Mutating a helical minibinder against a CCA-adding enzyme C-terminal domain-containing protein

The starting design is an 88-residue minibinder of four helices. Its third helix lies across a largely hydrophobic, helical surface of the target, with the second and fourth helices on either side. The target is a CCA-adding enzyme C-terminal domain-containing protein from Chloroflexota, and the sequence used may be just one domain of it. All structures and binding effects here are computed, and none is measured.

Target sequence: MKRLNPPAKLTRVVKDTARLKLHLPLLNNPSLKPSEIYYFLQEYAPLAIKANIIAEDEPMIRQHLELFFSKLRYVKPCLNGEELQRLGIPAGTKLGEILEILHKARLDGEVTTKDDEEKLAQRLKP

Starting binder: SDRRRKERIYRIVKRVFEEAARRNPGREDRFARKLKELEKFIEEEDVDAEEAFLLAVAVFVLLGSLGDISIEEGLEFAEELIEEIEED

The two are predicted to dock like this:
């Protein structure tokens, strides 16, 4: 059996767990968009999020954590940076900004197909 | 074997939750419910031993923080458990 040697991972997970717990009341808001939930939770280790799900009894907070853990953390734009460059978007800051806009739109259900993403990216071209 | 590996994982997780319950008298039912949720996750997601241990310690810190355990005390407890596990 492989030796367990988790001091750095343990420290990261425990600190993320405690830090997230302090901010959970921010998730007790029924008006949060999926993108807002994503941006709030993306910085925490996944195991820290799962620990807070297991420990949390407040249904709304638990529901938002579960949405991120089971679904939102896997959501990505269909388009990647190479595809955006082929559409005429230059590498650098602008490309990153457009990727963030596409990601937000997909998280919030504003685009659902690759074609919709391409149309949105074309509107955002410099 | 996979069955022996899972039995070891569940033994570790149970030890963590028993310690959490010991530090928080009167809340044993809550810890028992949370232990069942953790066991379900471990089984459904085929979580390895390291992940199960990390998750159990993280839940312990959250549940124990109601009884004055600090992050540092939680980390020290986890290190003691690691040593016991590696001796097996």
């Amino acid at each position: 059996m492989k030796r367990l040697n988790p001091p750095a991972k343990l420290t990261r997970v425990v600190k993320d767990t405690a830090r997230l717990k302090l901010h959970l009341p921010l998730l007790n808001n029924p008006s949060l968009k999926p993108s807002e939930i994503y941006y709030f939770l993306q910085e925490y280790a996944p195991l820290a999020i799962k620990a807070n799900i297991i420990a949390e009894d407040e249904p709304m907070i638990r529901q938002h954590l579960e949405l991120f853990f089971s679904k939102l953390r896997y959501v990505k734009p269909c388009l990647n940076g190479e595809e955006l460059q082929r559409l005429g978007i230059p590498a650098g800051t602008k490309l990153g900004e457009i990727l963030e806009i596409l990601h937000k739109a997909r998280l919030d259900g504003e685009v659902t197909t690759k074609d919709d993403e391409e149309k949105l990216a074309q509107r955002l071209k410099p | 074997s996979d069955r022996r590996r899972k039995e070891r994982i569940y033994r570790i997780v149970k030890r963590v939750f028993e310690e959490a319950a010991r530090r928080n008298p009167g809340r044993e039912d809550r810890f028992a419910r949370k232990l069942k949720e953790l066991e379900k996750f471990i089984e459904e997601e085929d979580v390895d031993a390291e992940e199960a241990f990390l998750l159990a310690v993280a839940v312990f810190v959250l549940l124990g923080s109601l009884g004055d355990i600090s992050i540092e005390e939680g980390l020290e407890f986890a290190e003691e458990l690691i040593e016991e596990i590696e001796e097996d």

Binder helix 3 covers target L10, V14, T17, L47, A51 and I54. Helix 2 places F41 against target K50 and F69, while its R30, K34 and E37 form salt bridges with target D57 or R62. Helix 4 runs past target L4, P6, L10, V14 and A18. Each step mutates the best design so far, called the parent sequence. Residues belong to the binder unless labelled as the target's.

The first step makes L55Y and A58V in helix 3, where L55 rests on target K50, A51 and I54, and A58 on target T17. The pair is expected to reduce affinity sharply and is dropped. Y55 meets target L47 and K50 instead, V58 reaches target V13, V14, T17 and A51, and the binder shifts. Extra bulk in a close-fitting interface may push the helix out of place.

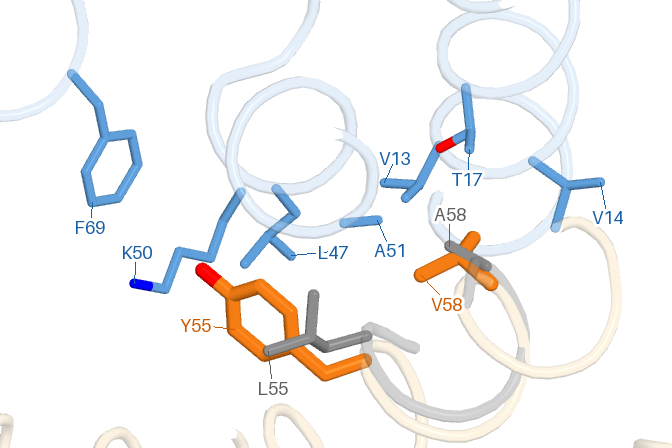
L55Y and A58V near target V13, V14, T17, L47, K50 and A51, with old side chains gray, new ones orange and target residues blue. Here and below, any dashes link polar atoms that lie close in one sampled model; only those that persist from model to model count as bonds in the text.

Next come F41M and I85L. The F41 ring lies against target K50 and F69, and I85, in helix 4, touches target L4. These mutations are predicted to destabilize the complex, so the parent sequence stays. M41 trades target F69 for I54, and L85 has no lasting contact. A flexible methionine may substitute poorly for a flat ring, though either loss could matter.

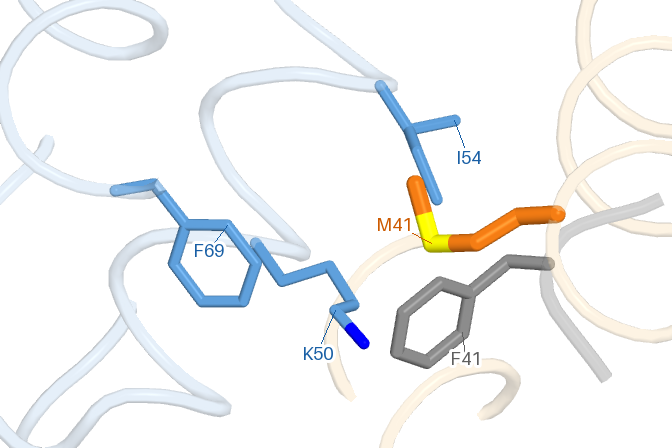
F41M beside target K50, I54 and F69.

F41D and I85V alter the same two contacts, with target K50 and F69 and with target L4. A large drop in affinity is expected, and neither is kept. The binder cannot be placed reliably, so its contacts are unknown. Aspartate might seem a natural partner for a lysine, but it removes the nonpolar surface that phenylalanine offers.

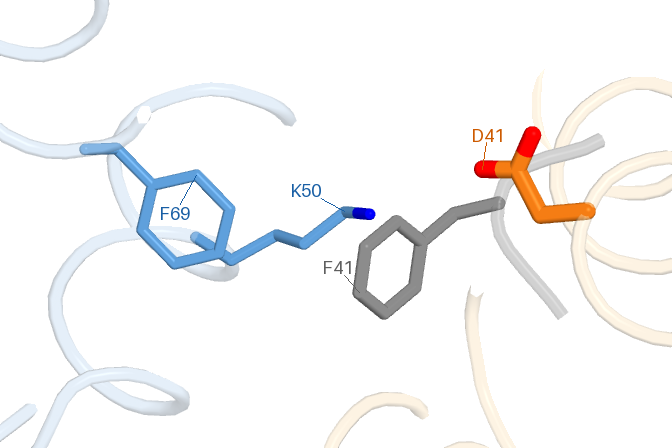
F41D with target K50 and F69.

F41I and I85A again replace the ring beside target F69 and the isoleucine beside target L4. The complex is predicted to be destabilized, and the pair is discarded. I41 touches target K50 and I54 but misses F69, A85 falls short of the target, and L38, L75 and I82 also lose contacts. Hydrophobicity alone may be insufficient at 41.

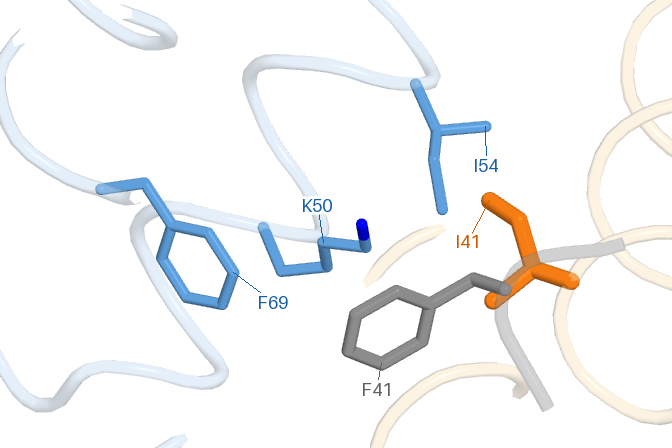
F41I among target K50, I54 and F69.

The following step combines R8V and K34W. R8, in helix 1, touches target M1. K34, in helix 2, lies over target I54 and A55, hydrogen-bonds to the backbone of target I54 and pairs with target D57, near the like charge of target R62. The mutations are expected to reduce affinity and are left behind. V8 loses contact, while W34 keeps only the nonpolar contacts, suggesting that the lysine's polar bonds are useful.

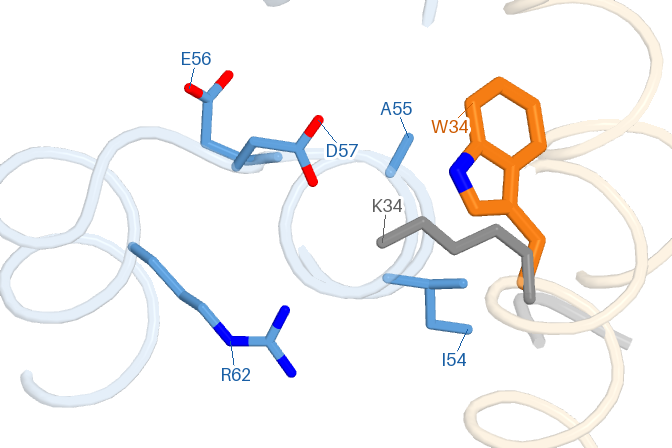
K34W near target I54, A55, E56, D57 and R62.

E37W and L55Q replace a salt bridge to target R62 and the leucine over target K50, A51 and I54. Together they are predicted to destabilize the complex severely, and the parent sequence stands. No trustworthy binding arrangement emerges. Burying a polar amide on a hydrophobic patch is a plausible cost, although the tryptophan may contribute.

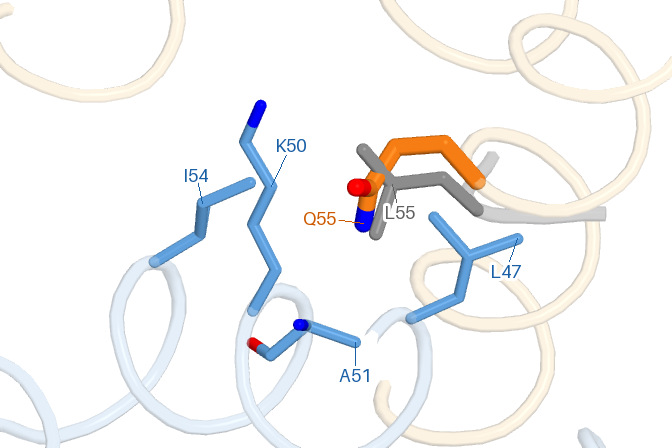
L55Q with target L47, K50, A51 and I54.

L54T and I71V shorten two side chains. L54, in helix 3, contacts target K9, L10 and L47, and I71, in helix 4, contacts target V14 and A18. This step is expected to enhance affinity greatly, and both mutations enter the parent sequence. T54 sits against target L10, V13 and L47, V71 moves to target K15, and E50 loses its salt bridge to target K9. The helices may settle more comfortably, but the contacts do not clearly explain the gain or assign it to either mutation.

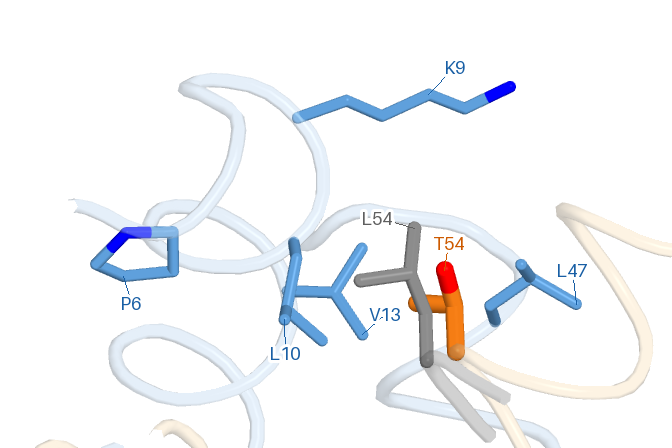
L54T among target P6, K9, L10, V13 and L47.

E51D and A78Y follow. E51, in helix 3, leans on target L47, while A78, in helix 4, by now has no steady contact. The pair is predicted to stabilize the complex and is carried forward. D51 keeps target L47 and adds a salt bridge to target K9, whereas Y78 only grazes target L10. The binder shifts, bringing F41 against target L47 and giving K34 a hydrogen bond to the backbone of target A55. The new charge pair is a likely contributor, though it is not tested alone.

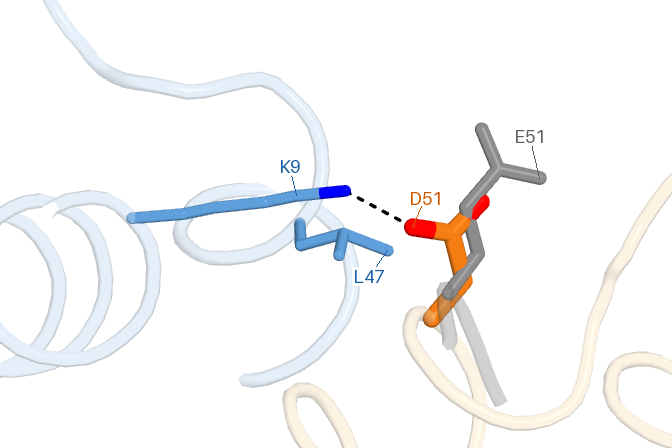
E51D beside target K9 and L47.

With E37A and L55V, the bridge to target R62 is removed and the side chain over target K50, A51 and I54 shrinks. Affinity is expected to stay about the same, so the parent sequence is retained. A37 touches target I54, V55 covers target L47, K50 and A51, and R33 picks up a salt bridge to target D57. Valine probably preserves enough nonpolar contact, and the E37 bridge appears dispensable in this setting.

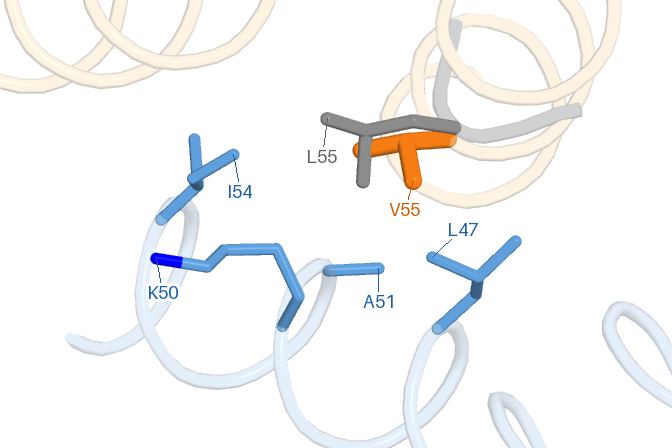
L55V against target L47, K50, A51 and I54.

Then come F41W and E50Y. F41 now spans target L47, K50 and F69, and E50, in helix 3, just brushes target P6 and K9. Strong destabilization of the complex is predicted, and both are dropped. Y50 lies against those two target residues and hydrogen-bonds to the proline's backbone, but W41 retains only target K50. The larger ring may fit poorly enough to outweigh the added contacts.

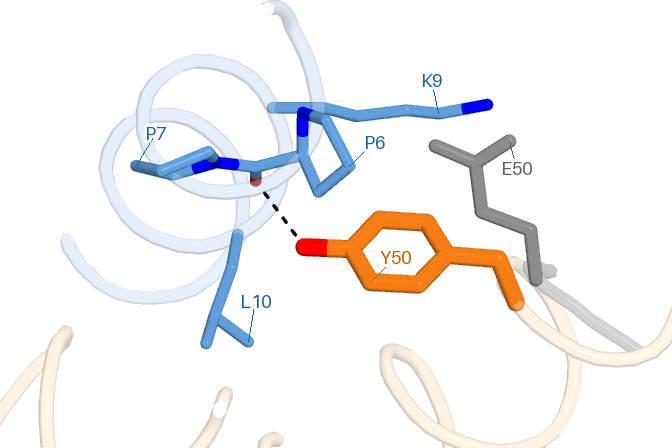
E50Y near target P6, P7, K9 and L10.

Another step pairs F41W, at the site formed by target L47, K50 and F69, with I69V, in a loop that makes no steady contact. It is expected to reduce affinity greatly and is not adopted. W41 keeps target K50 and F69 but loses L47, and F53 leaves target L10. With V69 also off the interface, suspicion falls on the tryptophan.

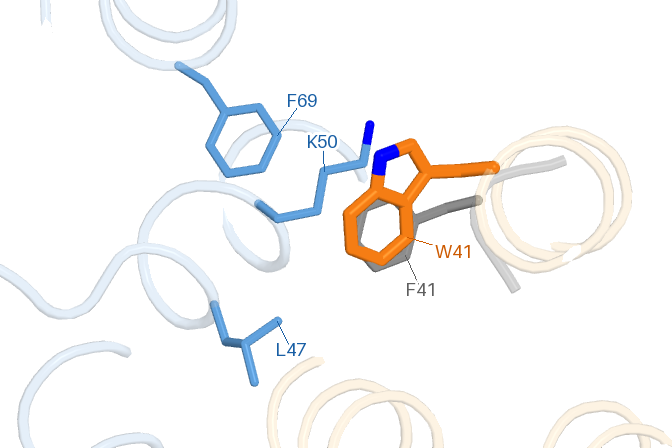
F41W beside target L47, K50 and F69.

F41W is next combined with E86A, changing the ring over target L47, K50 and F69 along with a helix 4 residue that has no stable target partner. The complex is predicted to be much less stable, leaving the parent sequence in place. W41 holds only target K50, and A86 makes no contact, which again points to a poor fit at 41.

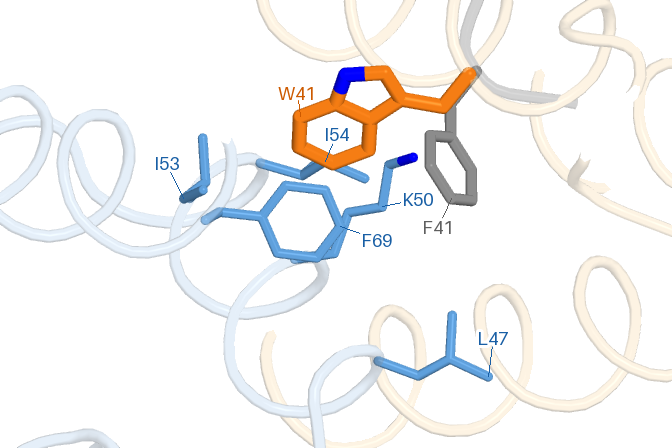
F41W among target L47, K50, I53, I54 and F69.

R27H and E50I act at the margins, where loop residue R27 skims target D57 and E50 skims target P6 and K9. The mutations are expected to reduce affinity substantially and are set aside. Neither new side chain keeps a contact, and F41 slips off target L47. Losing charges that complement the target may matter, but such faint contacts do not readily explain so large an effect.

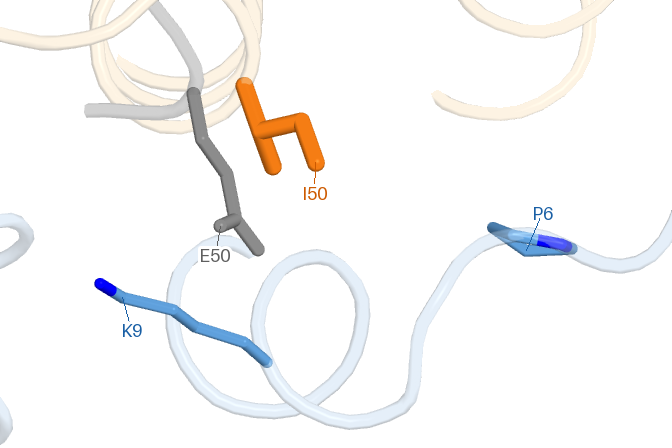
E50I near target P6 and K9.

K34R and L62V come next. K34 now hydrogen-bonds to the backbone of target I54, A55 and E56 and pairs with target D57, while L62, in helix 3, spans target T17, K21, A51, N52 and A55. The prediction is that they destabilize the complex, so neither is retained. R34 keeps the salt bridge but bonds to the backbone only at target A55, and V62 reaches just target K21 and A55. Either thinner set of contacts could be responsible.

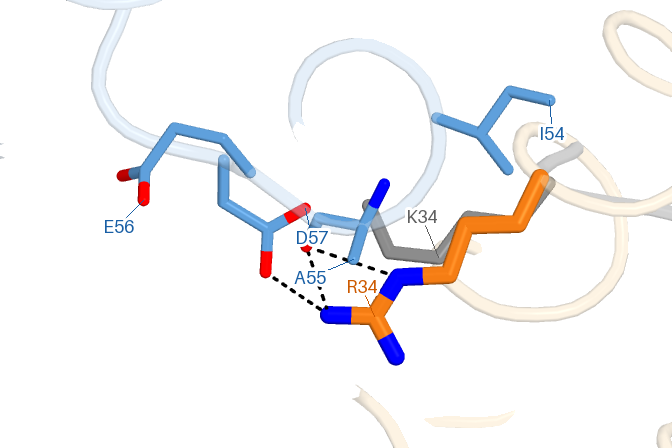
K34R beside target I54, A55, E56 and D57.

T54R and E86Q change the threonine on target L10, V13 and L47 and a glutamate away from the interface. No appreciable change in affinity is expected, and the parent sequence carries on. R54 lays its chain along target K9, L10 and L47, bringing its charge near that lysine, and the D51 salt bridge disappears. Q86 makes no contact. Position 54 evidently has room for a long side chain, whose packing may offset the less favorable charges.

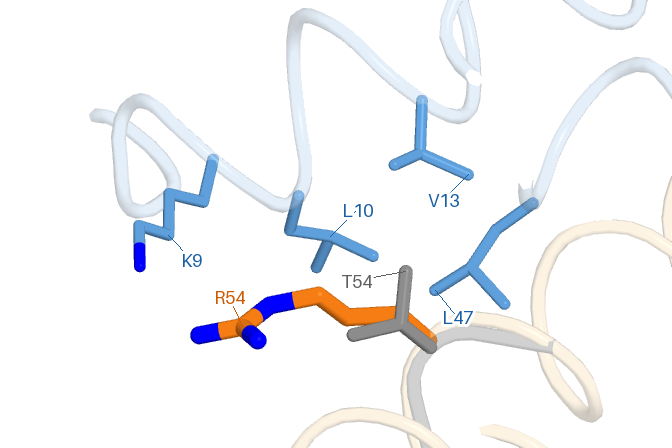
T54R among target K9, L10, V13 and L47.

V16I, at a helix 1 position with no steady contact, accompanies F41W over target L47, K50 and F69. This combination is predicted to destabilize the complex markedly and is discarded. I16 stays clear of the target, and W41 keeps target L47 and K50 but loses F69. Whatever its partner mutation, tryptophan never reproduces the whole of the phenylalanine's fit.

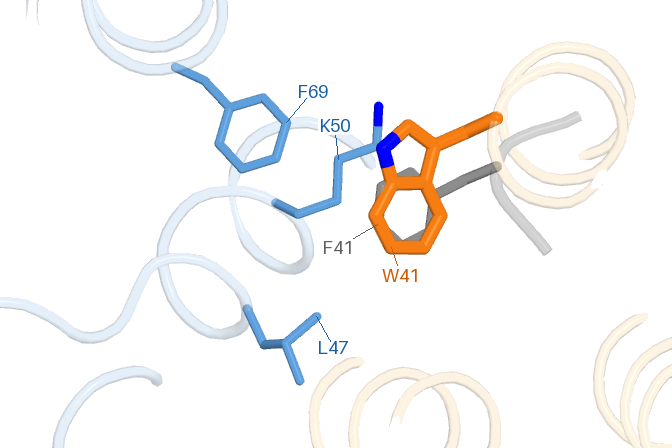
F41W with target L47, K50 and F69.

K34Y and D88T replace the lysine bonded to the target's I54 to D57 stretch and the terminal aspartate, which lightly touches target M1. Affinity is expected to fall steeply, and the parent sequence is unchanged. Y34 rests on target I54 and A55 without the hydrogen bonds or salt bridge, and T88 loses contact. R33 pairs with target D57 but apparently cannot make up for the lysine.

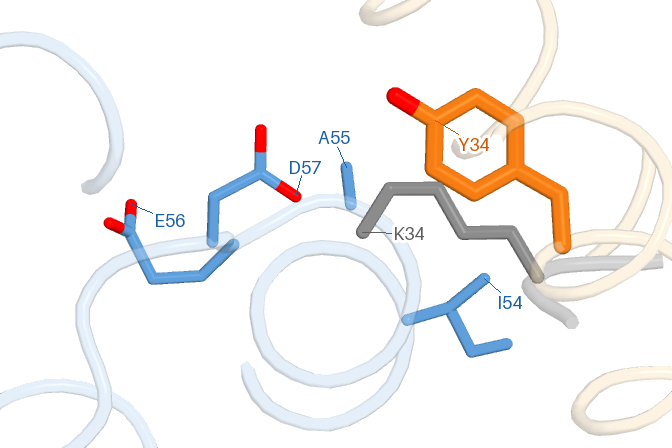
K34Y near target I54, A55, E56 and D57.

K34Q and F41L alter both the polar network around target D57 and the ring on target L47, K50 and F69. They are predicted to destabilize the complex heavily and are not kept. Q34 touches target I54 and bonds to the backbone of target A55 but has no charge to pair, while L41 meets only target K50 and I54. Both losses probably contribute.

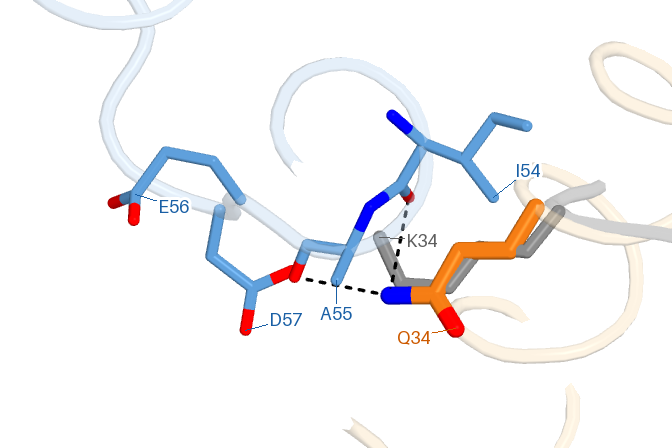
K34Q beside target I54, A55, E56 and D57.

The best design overall carries E51D, L54T, I71V and A78Y. It is expected to have much higher affinity than the starting design, and its interface is modelled with confidence.

Final binder: SDRRRKERIYRIVKRVFEEAARRNPGREDRFARKLKELEKFIEEEDVDAEDAFTLAVAVFVLLGSLGDISVEEGLEFYEELIEEIEED

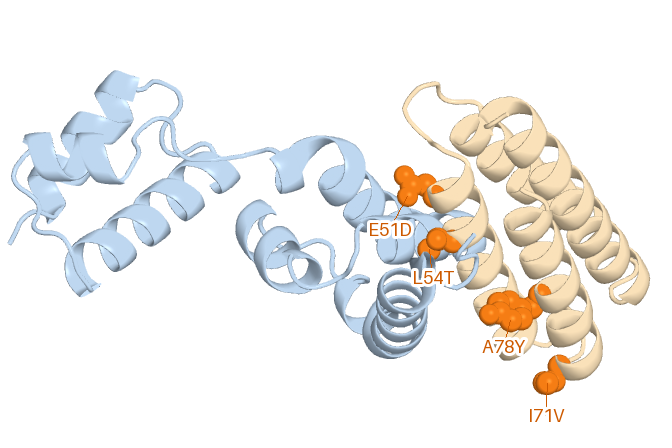
The final complex, with the target pale blue, the binder pale orange and side chains that differ from the start as orange spheres.

The predictions favor a binder whose helix 3 fits closely over target L10, V13, T17, L47, A51 and I54. Position 55 suits a moderate aliphatic side chain such as leucine or valine, while designs with tyrosine or glutamine there fare poorly. F53, V57, a small A58, V59 and a far-reaching L62 complete this surface. Threonine at 54 with valine at 71 is favored, although 54 also accommodates arginine, as is aspartate at 51, facing target K9, together with tyrosine at 78.

On helix 2, the predictions favor phenylalanine at 41, against target L47, K50 and F69, and lysine at 34, which joins backbone hydrogen bonds to a salt bridge with target D57, a residue R30 also engages. Every design replacing F41 or K34 is predicted to bind less well, while E37 looks more negotiable. Since the mutations come in pairs, these individual preferences remain inferences. The changes to avoid are tryptophan or a nonaromatic residue at 41, an uncharged residue at 34, added bulk at 55 and 58 together, and removing the charges at 27 and 50 together.